Designing an antibody Fv against a Sporomusaceae DUF3006 protein

The starting design is an antibody Fv modelled against the strands and loops of a DUF3006 domain-containing protein from Sporomusaceae. None of these binders has been made or assayed; all structures and binding effects are predictions.

Target sequence: MRLKAVIDRFEGSKAVLLAGEQEIGVNWPSELLPEAKEGDILAIEITVDVEATQQARAEIDALFEQIIRQDGNNNN

Starting design: VH: QITLKESGPTLVKPTQTLTLTCTVSGFELKLRTLNWIRQPPGKALEWLGVIFLKGGTEYNAAFMSRLTITKDNSKNQVVLTMNNMDPVDTATYYCARPGGTKHGNALAYWGQGTLVTVSS VL: DIQMTQSPSSLSASVGDRVTITCKASQDIGKFLAWYQQKPGKAPKLLIYDASKRHTGVPDRFSGSGYGTDFTFTISSLQPEDIATYFCQQYDSYPYTFGQGTKLEIK

The two are predicted to dock like this:
Amino acid sequence: MRLKAVIDRFEGSKAVLLAGEQEIGVNWPSELLPEAKEGDILAIEITVDVEATQQARAEIDALFEQIIRQDGNNNN
Amino acid sequence: QITLKESGPTLVKPTQTLTLTCTVSGFELKLRTLNWIRQPPGKALEWLGVIFLKGGTEYNAAFMSRLTITKDNSKNQVVLTMNNMDPVDTATYYCARPGGTKHGNALAYWGQGTLVTVSS
Amino acid sequence: DIQMTQSPSSLSASVGDRVTITCKASQDIGKFLAWYQQKPGKAPKLLIYDASKRHTGVPDRFSGSGYGTDFTFTISSLQPEDIATYFCQQYDSYPYTFGQGTKLEIK
């Protein structure tokens, strides 16, 4: 997904962006911006990181299997 | 090079509507927010409101029922309209612009101000 | 609304003196505080922004410090041309609010 957003203003530690053609208002932490000023246009690209997602799922599955084994071995 | 100048009537009768214009140069009004502030004689400054790049506004709640800020980017003008003026609204009115960066968003640029007196 | 309280409301000092003015916010405003100088009949002039940074062209004798609720403005060596009213302003959130000002006079 690619979209553009304009920096409409800064409010304290955040910027208010107007994103996409509908100019949706988005509060964005200023610390997560490059050097920028009012009126600058940001190019934003959002993609799903498939490899990181698969690794996270595999890690959860491993933890789940570990919990199941521990519960099955639980001796009161 | 960056200038802001307030213009409009200097005397207004009670209940009348005040209209002030801030004319800017040295920057593109479509790329900057612009604020209105007033200062009653001998008193603290009062922030009135701001207009954003795309025409959205934020108003001080104390004034919002009678305050409108609009702009015309092609004329480099921002207009303050304040209804139902009262003698307590006598003040010097300023337009001001922030530095506009994430590290410098204080009000760096001010107009010279215009005194508006509200009396019979 | 965030109230800004300055101390003192007036101050008299001699040329060469160190002058200190304080500003207290009614809630945490982080670094988002500015100091202005205003001479009679003139618009405010920005001196300090983000609590501690000097605006372009402001002499080194002017400085600021603080974070959160308590802020200090200092003139390290007072000059005759520094006669003015000084005030703080928060810009953390709307409405922007100003201190009542400190009138500085030279003895």

Numbering is sequential along each chain. H: marks the binder's heavy chain and L: its light chain, while target residues have no prefix.

In CDR-H1, H:T33 hydrogen-bonds to E38, and H:R32 bonds to the E38 backbone while lying near the similarly charged K37. In CDR-H2, H:F52 rests on D8 and R9, H:L53 meets D8 and E38, and H:K54 forms a salt bridge with E23. CDR-H3 reaches F10 and the loop from S30 to E38. The light chain covers E11, G12 and S13 through L:Y94, L:D92 and L:F32.

1. Is L:R54->L likely to harm binding? No, it is likely neutral. This CDR-L2 position makes no lasting contact with the target as either arginine or leucine, so its charge appears to matter little. The starting design remains the running best.

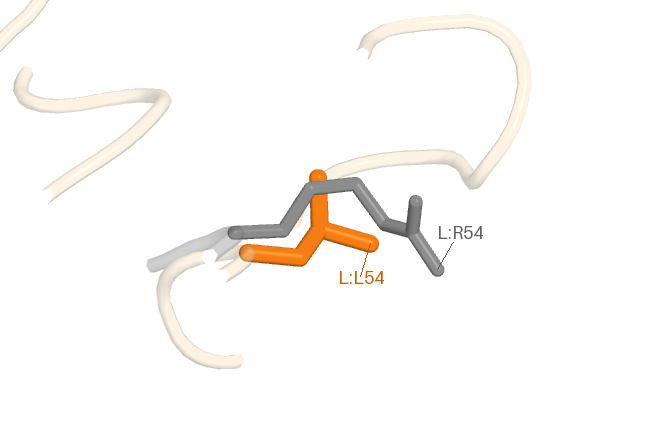
L:R54->L, with the old side chain gray and the new one orange; target residues, blue in the close-ups, are too distant to appear here. Only one of the repeated predictions is pictured each time, with dashes for its possible hydrogen bonds; a bond that most other predictions lack is treated as absent in the text.

2. How does L:D92->L alter the way the binder recognises the target? Predicted recognition is essentially unchanged. This CDR-L3 residue hydrogen-bonds to G12 from backbone to backbone, which leucine does just as aspartate does. The mutation is not kept.

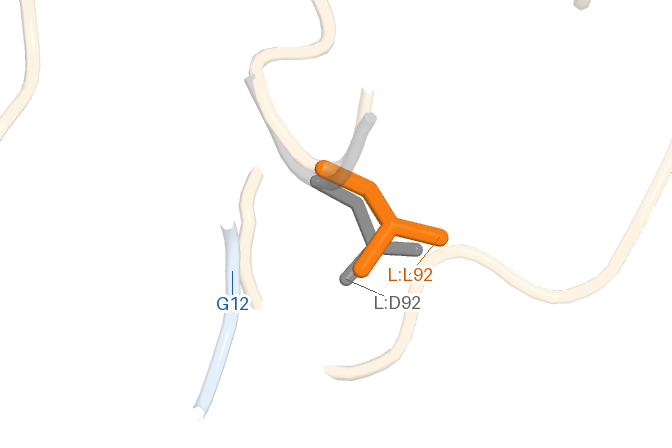
L:D92->L beside target G12.

3. Suppose H:T33->S is introduced: what happens to binding? It probably weakens. Serine preserves the backbone and side-chain hydrogen bonds from CDR-H1 to E38, but lacks threonine's methyl group and no longer packs against that residue. The bond from the H:L53 backbone to D8 also disappears. The hydroxyl alone seems insufficient for a close fit, and threonine stays.

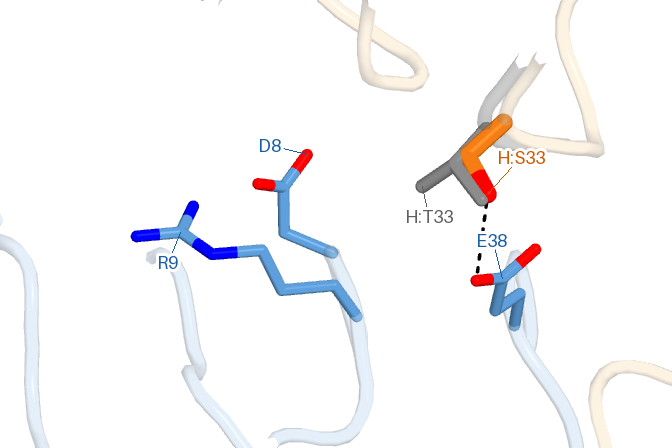
H:T33->S with target D8, R9 and E38.

4. Is H:T33->S/H:F52->Y/H:K54->R/H:G104->S likely to hurt binding? Yes, it is likely harmful. Serine again gives up packing against E38. In CDR-H2, tyrosine keeps R9 but loses D8, while arginine retains lysine's L18 contact and E23 salt bridge. H:104 in CDR-H3 has no stable target contact before or after. Elsewhere, H:L53 loses its bond to D8, L:D92 its bond to G12, and H:K102 its packing against E35. H:T33->S is unfavourable alone and may contribute, but the other effects cannot be separated. The set is discarded.

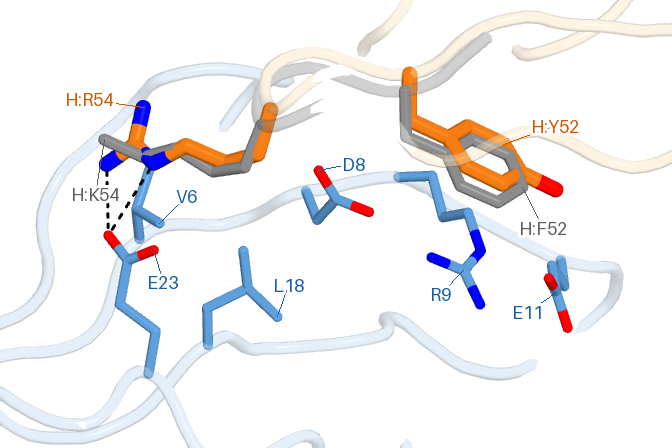
H:K54->R and H:F52->Y among target residues including D8, R9, L18 and E23.

5. What does H:E58->D do to recognition of the target? Recognition is predicted to improve. The mutation shortens a CDR-H2 side chain while keeping its negative charge. Neither version steadily touches the target, and the hydrogen bond from H:H103 to E35 is lost, so the contacts do not explain the gain. This design becomes the running best.

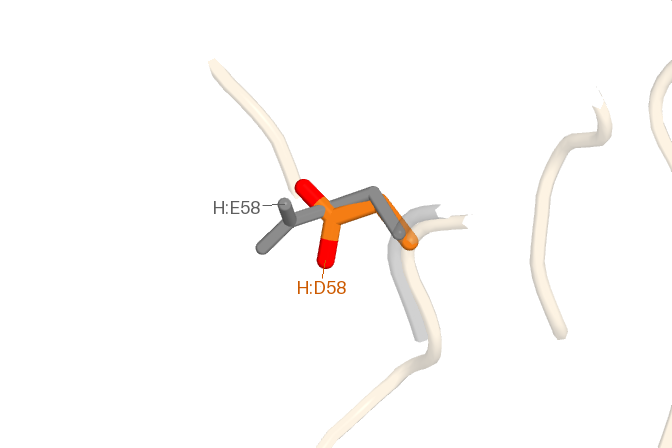
H:E58->D, with no target residue near enough to show.

6. Suppose the binder carries L:H55->Q: how does binding respond? There is probably little change. Neither histidine nor glutamine engages the target from this CDR-L2 site. H:T101 comes to rest against K37 without an evident benefit, and the running best stands.

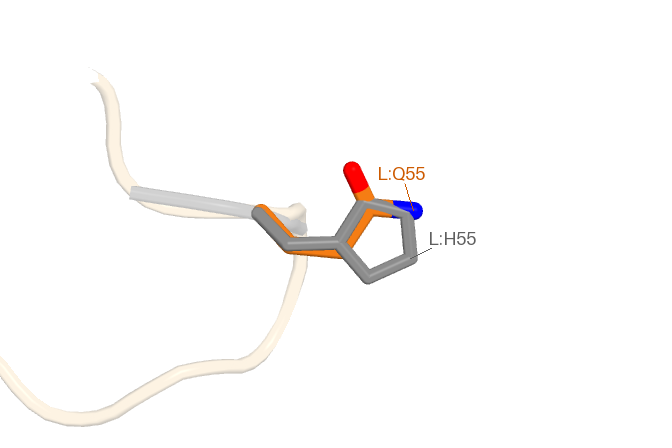
L:H55->Q, with no target residue within drawing range.

7. Is H:F52->Q likely to damage binding? Yes, the predicted damage is large. Phenylalanine lays its ring against D8 and R9, whereas the glutamine variant cannot be placed reliably on the target. A flexible polar side chain is plausibly a poor substitute for that broad, flat surface in CDR-H2. Phenylalanine is retained.

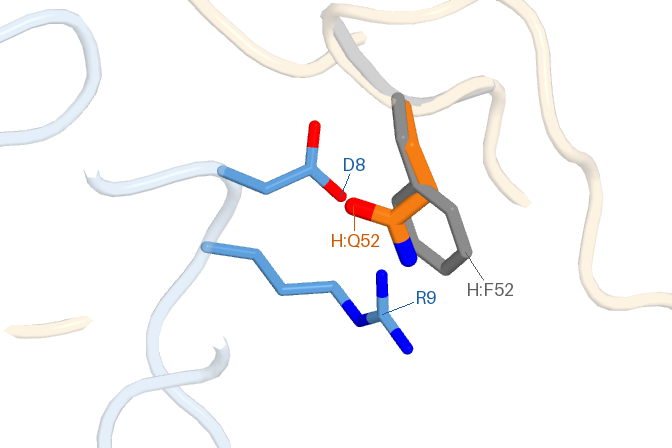
H:F52->Q, overlaid on the earlier design's pose, with target D8 and R9.

8. How does H:H103->D change recognition? Modelled recognition improves. In the running best, this CDR-H3 histidine only grazes E35. Aspartate puts a negative charge near that same glutamate, which would ordinarily be unfavourable. Its neighbour H:K102 gains packing against P34, so a small adjustment of the loop may outweigh the repulsion, although the contacts leave the cause uncertain. The mutation joins H:E58->D in the running best.

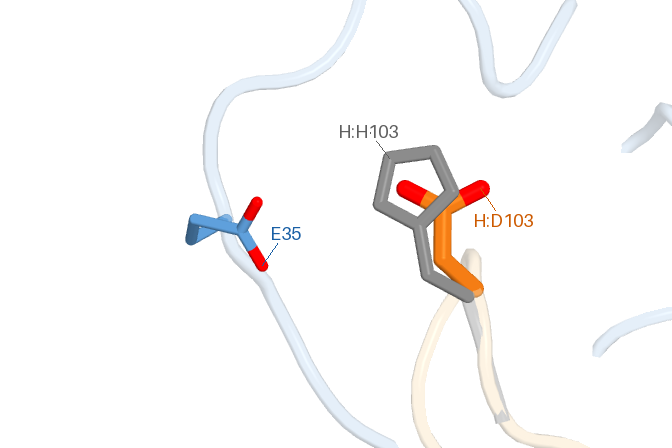
H:H103->D next to target E35.

9. If L:F32->Y is introduced, what becomes of binding? It likely stays about the same. Either ring lies against G12 and S13 from CDR-L1. Tyrosine adds a hydrogen bond to the G12 backbone, while H:L31 loses its contact with G39. A new hydrogen bond need not help, since its partners must give up bonds to water. The mutation is left out.

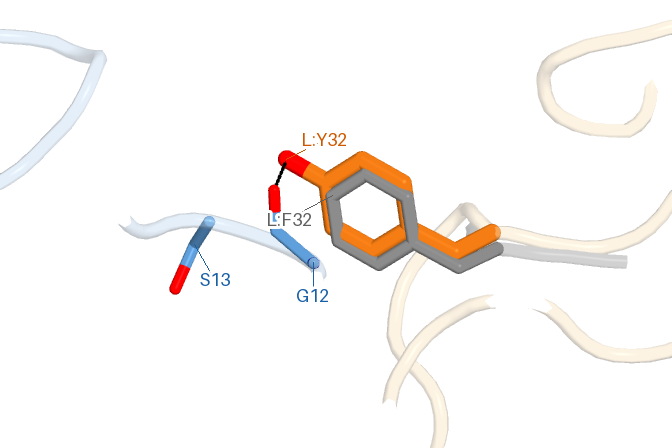
L:F32->Y alongside target G12 and S13.

10. Is H:G100->I/H:T101->Q/H:D103->R/H:N105->L likely to impair binding? Yes, and probably severely. Beforehand, H:G100 bonds backbone to backbone with E38, H:T101 brushes F10, A36 and K37, H:D103 sits near E35, and H:N105 bonds to the F10 backbone. With CDR-H3 so altered, no dependable bound arrangement emerges. Losing glycine's flexibility or asparagine's amide could matter, but no single mutation can be blamed. None is kept.

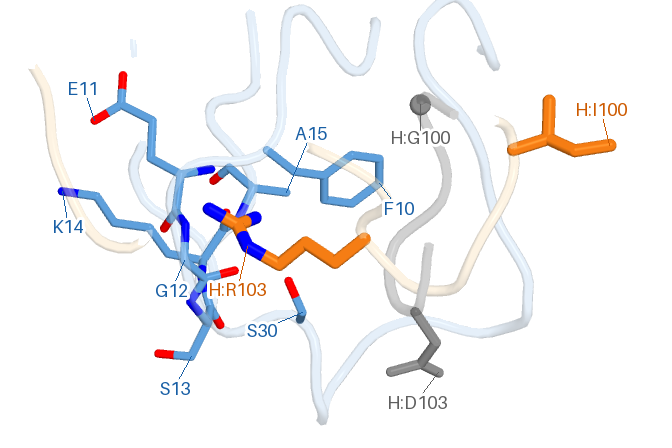
H:D103->R and H:G100->I, superimposed on the earlier design's pose, with target F10 through A15 and S30.

11. How does H:G99->M/L:G30->E/L:H55->Q/L:D92->N affect recognition? Recognition is expected to improve. H:99 in CDR-H3 and L:55 in CDR-L2 remain without steady target contacts. The new CDR-L1 glutamate just reaches S13, and asparagine in CDR-L3 keeps the backbone bond to G12. H:K102 gains packing against L33 but loses its P34 contact and its bond to S30, while H:R32 loses its bond to E38. These mixed changes offer no clear explanation. L:H55->Q alone is neutral in design 6, and the credit here belongs to the set, which enters the running best whole.

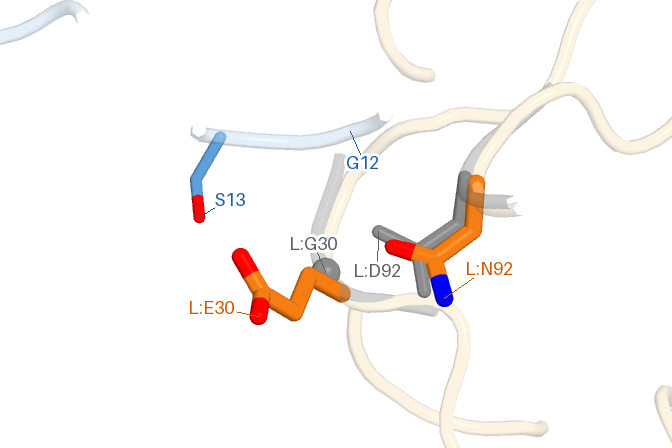
L:D92->N and L:G30->E near target G12 and S13.

12. Suppose L:F32->H is made: what happens to binding? Probably very little. Histidine keeps the ring contact with G12 and S13 and adds hydrogen bonds to the G12 backbone and to S13. L:E30 also bonds to S13. As with tyrosine, extra polar contacts at this CDR-L1 site bring no clear predicted advantage, so phenylalanine stays.

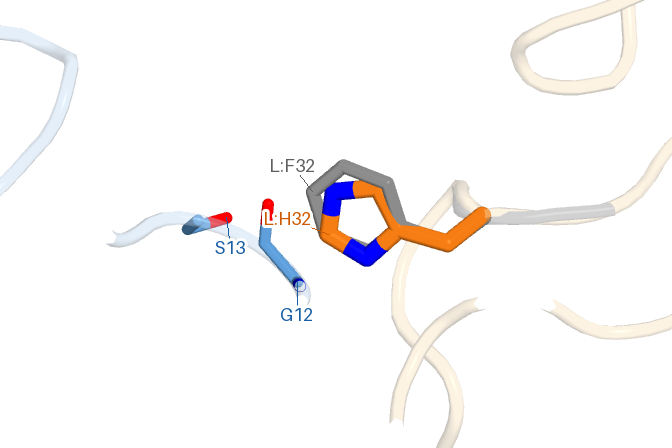
L:F32->H with target G12 and S13.

13. Is H:L31->Q likely to be harmful to binding? No, its effect is probably neutral. Glutamine sits against G39 as leucine does, suggesting that this CDR-H1 contact does not require a hydrophobic side chain. The running best is unchanged.

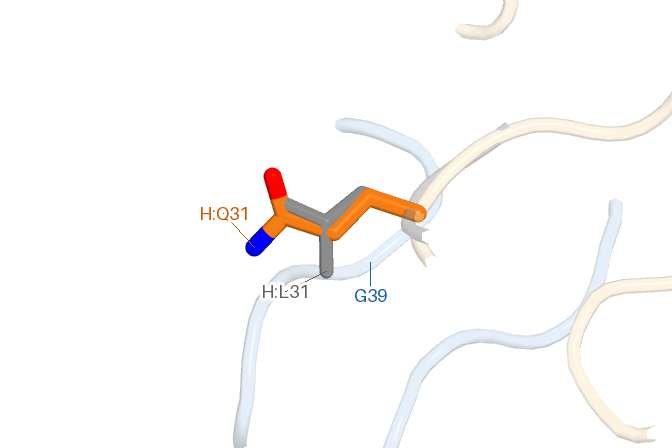
H:L31->Q beside target G39.

14. How does H:L53->I alter recognition of the target? Computed recognition is much the same. Isoleucine preserves this CDR-H2 residue's packing and backbone bond with D8, and also reaches E38. H:K54 gains contact with V6 and a backbone bond to D8. Despite these additions, the two aliphatic isomers seem to fit about equally well, and leucine is retained.

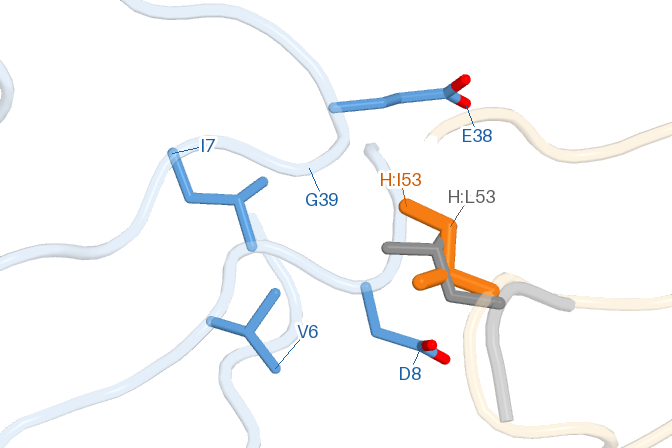
H:L53->I with target V6, I7, D8, E38 and G39.

15. Suppose H:K54->R/H:M99->R/H:A108->E/L:R54->L is introduced: how does binding fare? It probably changes little. Arginine in CDR-H2 keeps the packing and salt bridge with E23 but loses L18. The other sites, in CDR-H3 and CDR-L2, have no persistent target contact in either form. H:K102 regains its bond to the S30 backbone as H:T101 loses its packing against K37. Either positive side chain appears able to pair with E23, but the set is not adopted.

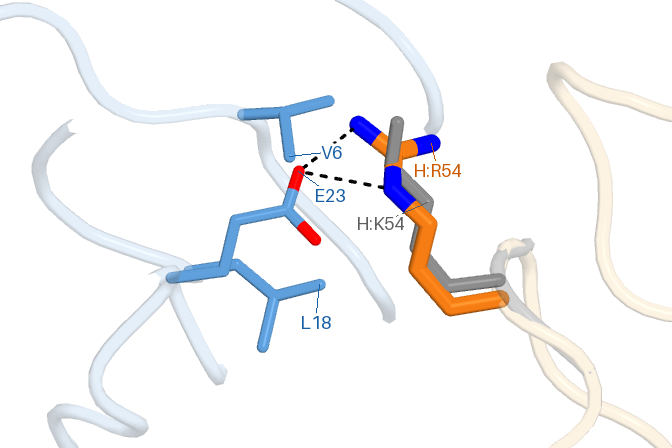
H:K54->R with target V6, L18 and E23.

16. Is H:F52->D/H:K102->M/L:F32->Q/L:N92->S likely to harm binding? Yes, a large loss is predicted. The mutations remove the rings that cover D8, R9, G12 and S13, and change the CDR-L3 residue bonded to G12. They also replace the CDR-H3 lysine that lies against F10, S30 and L33 and bonds to the backbones of L33 and A36. The variant's placement is too uncertain to describe new contacts. Aspartate may repel D8, and methionine lacks lysine's hydrogen-bonding amino group, but neither effect is isolated. The set is dropped.

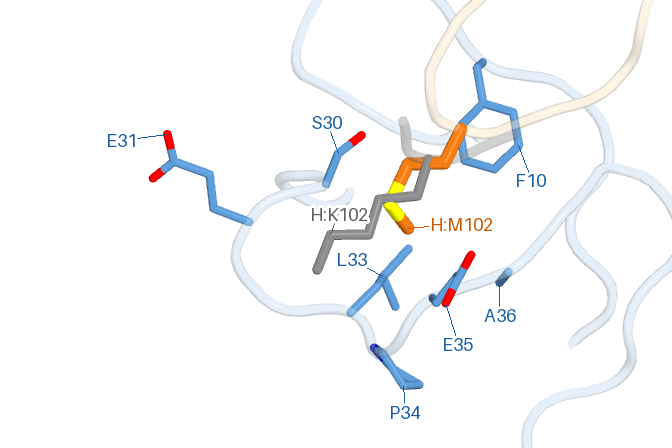
H:K102->M with target F10, S30, E31 and L33 through A36.

The overall best is design 11, predicted to bind far better than the start. It carries H:E58->D/H:G99->M/H:H103->D/L:G30->E/L:H55->Q/L:D92->N, and its interface is modelled with confidence.

Final design: VH: QITLKESGPTLVKPTQTLTLTCTVSGFELKLRTLNWIRQPPGKALEWLGVIFLKGGTDYNAAFMSRLTITKDNSKNQVVLTMNNMDPVDTATYYCARPMGTKDGNALAYWGQGTLVTVSS VL: DIQMTQSPSSLSASVGDRVTITCKASQDIEKFLAWYQQKPGKAPKLLIYDASKRQTGVPDRFSGSGYGTDFTFTISSLQPEDIATYFCQQYNSYPYTFGQGTKLEIK

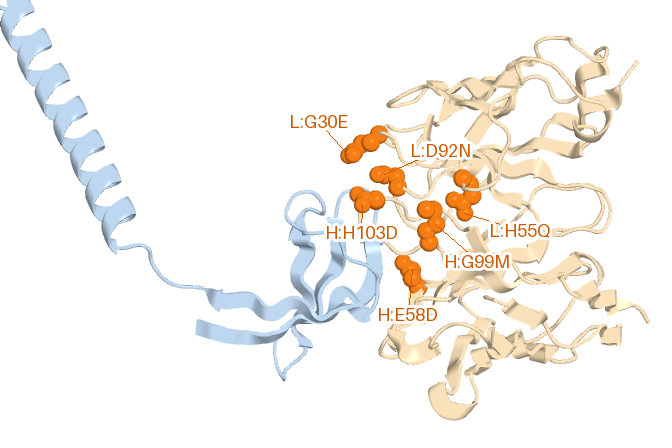
The whole final complex, with the target pale blue, the binder pale orange and the side chains that differ from the start as orange spheres.

Against this target, the predictions favour keeping the central heavy-chain contacts: threonine at H:33 to bond and pack with E38, phenylalanine at H:52 over D8 and R9, leucine or isoleucine at H:53, and a positive side chain at H:54 facing E23. They also favour retaining H:G100, H:K102 and H:N105, which bond to the target's backbone, although the evidence for these comes only from combined mutations.

The light chain appears more tolerant. Phenylalanine, tyrosine and histidine all serve at L:32, and L:92 bonds to G12 through its backbone with several different side chains. L:Y94 rests on E11 and is never varied. The predicted gains come from around the main contacts: aspartate at H:58 and H:103, and the mutations of design 11 taken together.

The predictions argue against trimming H:T33 to serine, replacing the H:F52 ring with a smaller polar group, or rewriting the contacting residues of CDR-H3 all at once. They also give no reason to prefer a design merely because it adds hydrogen bonds.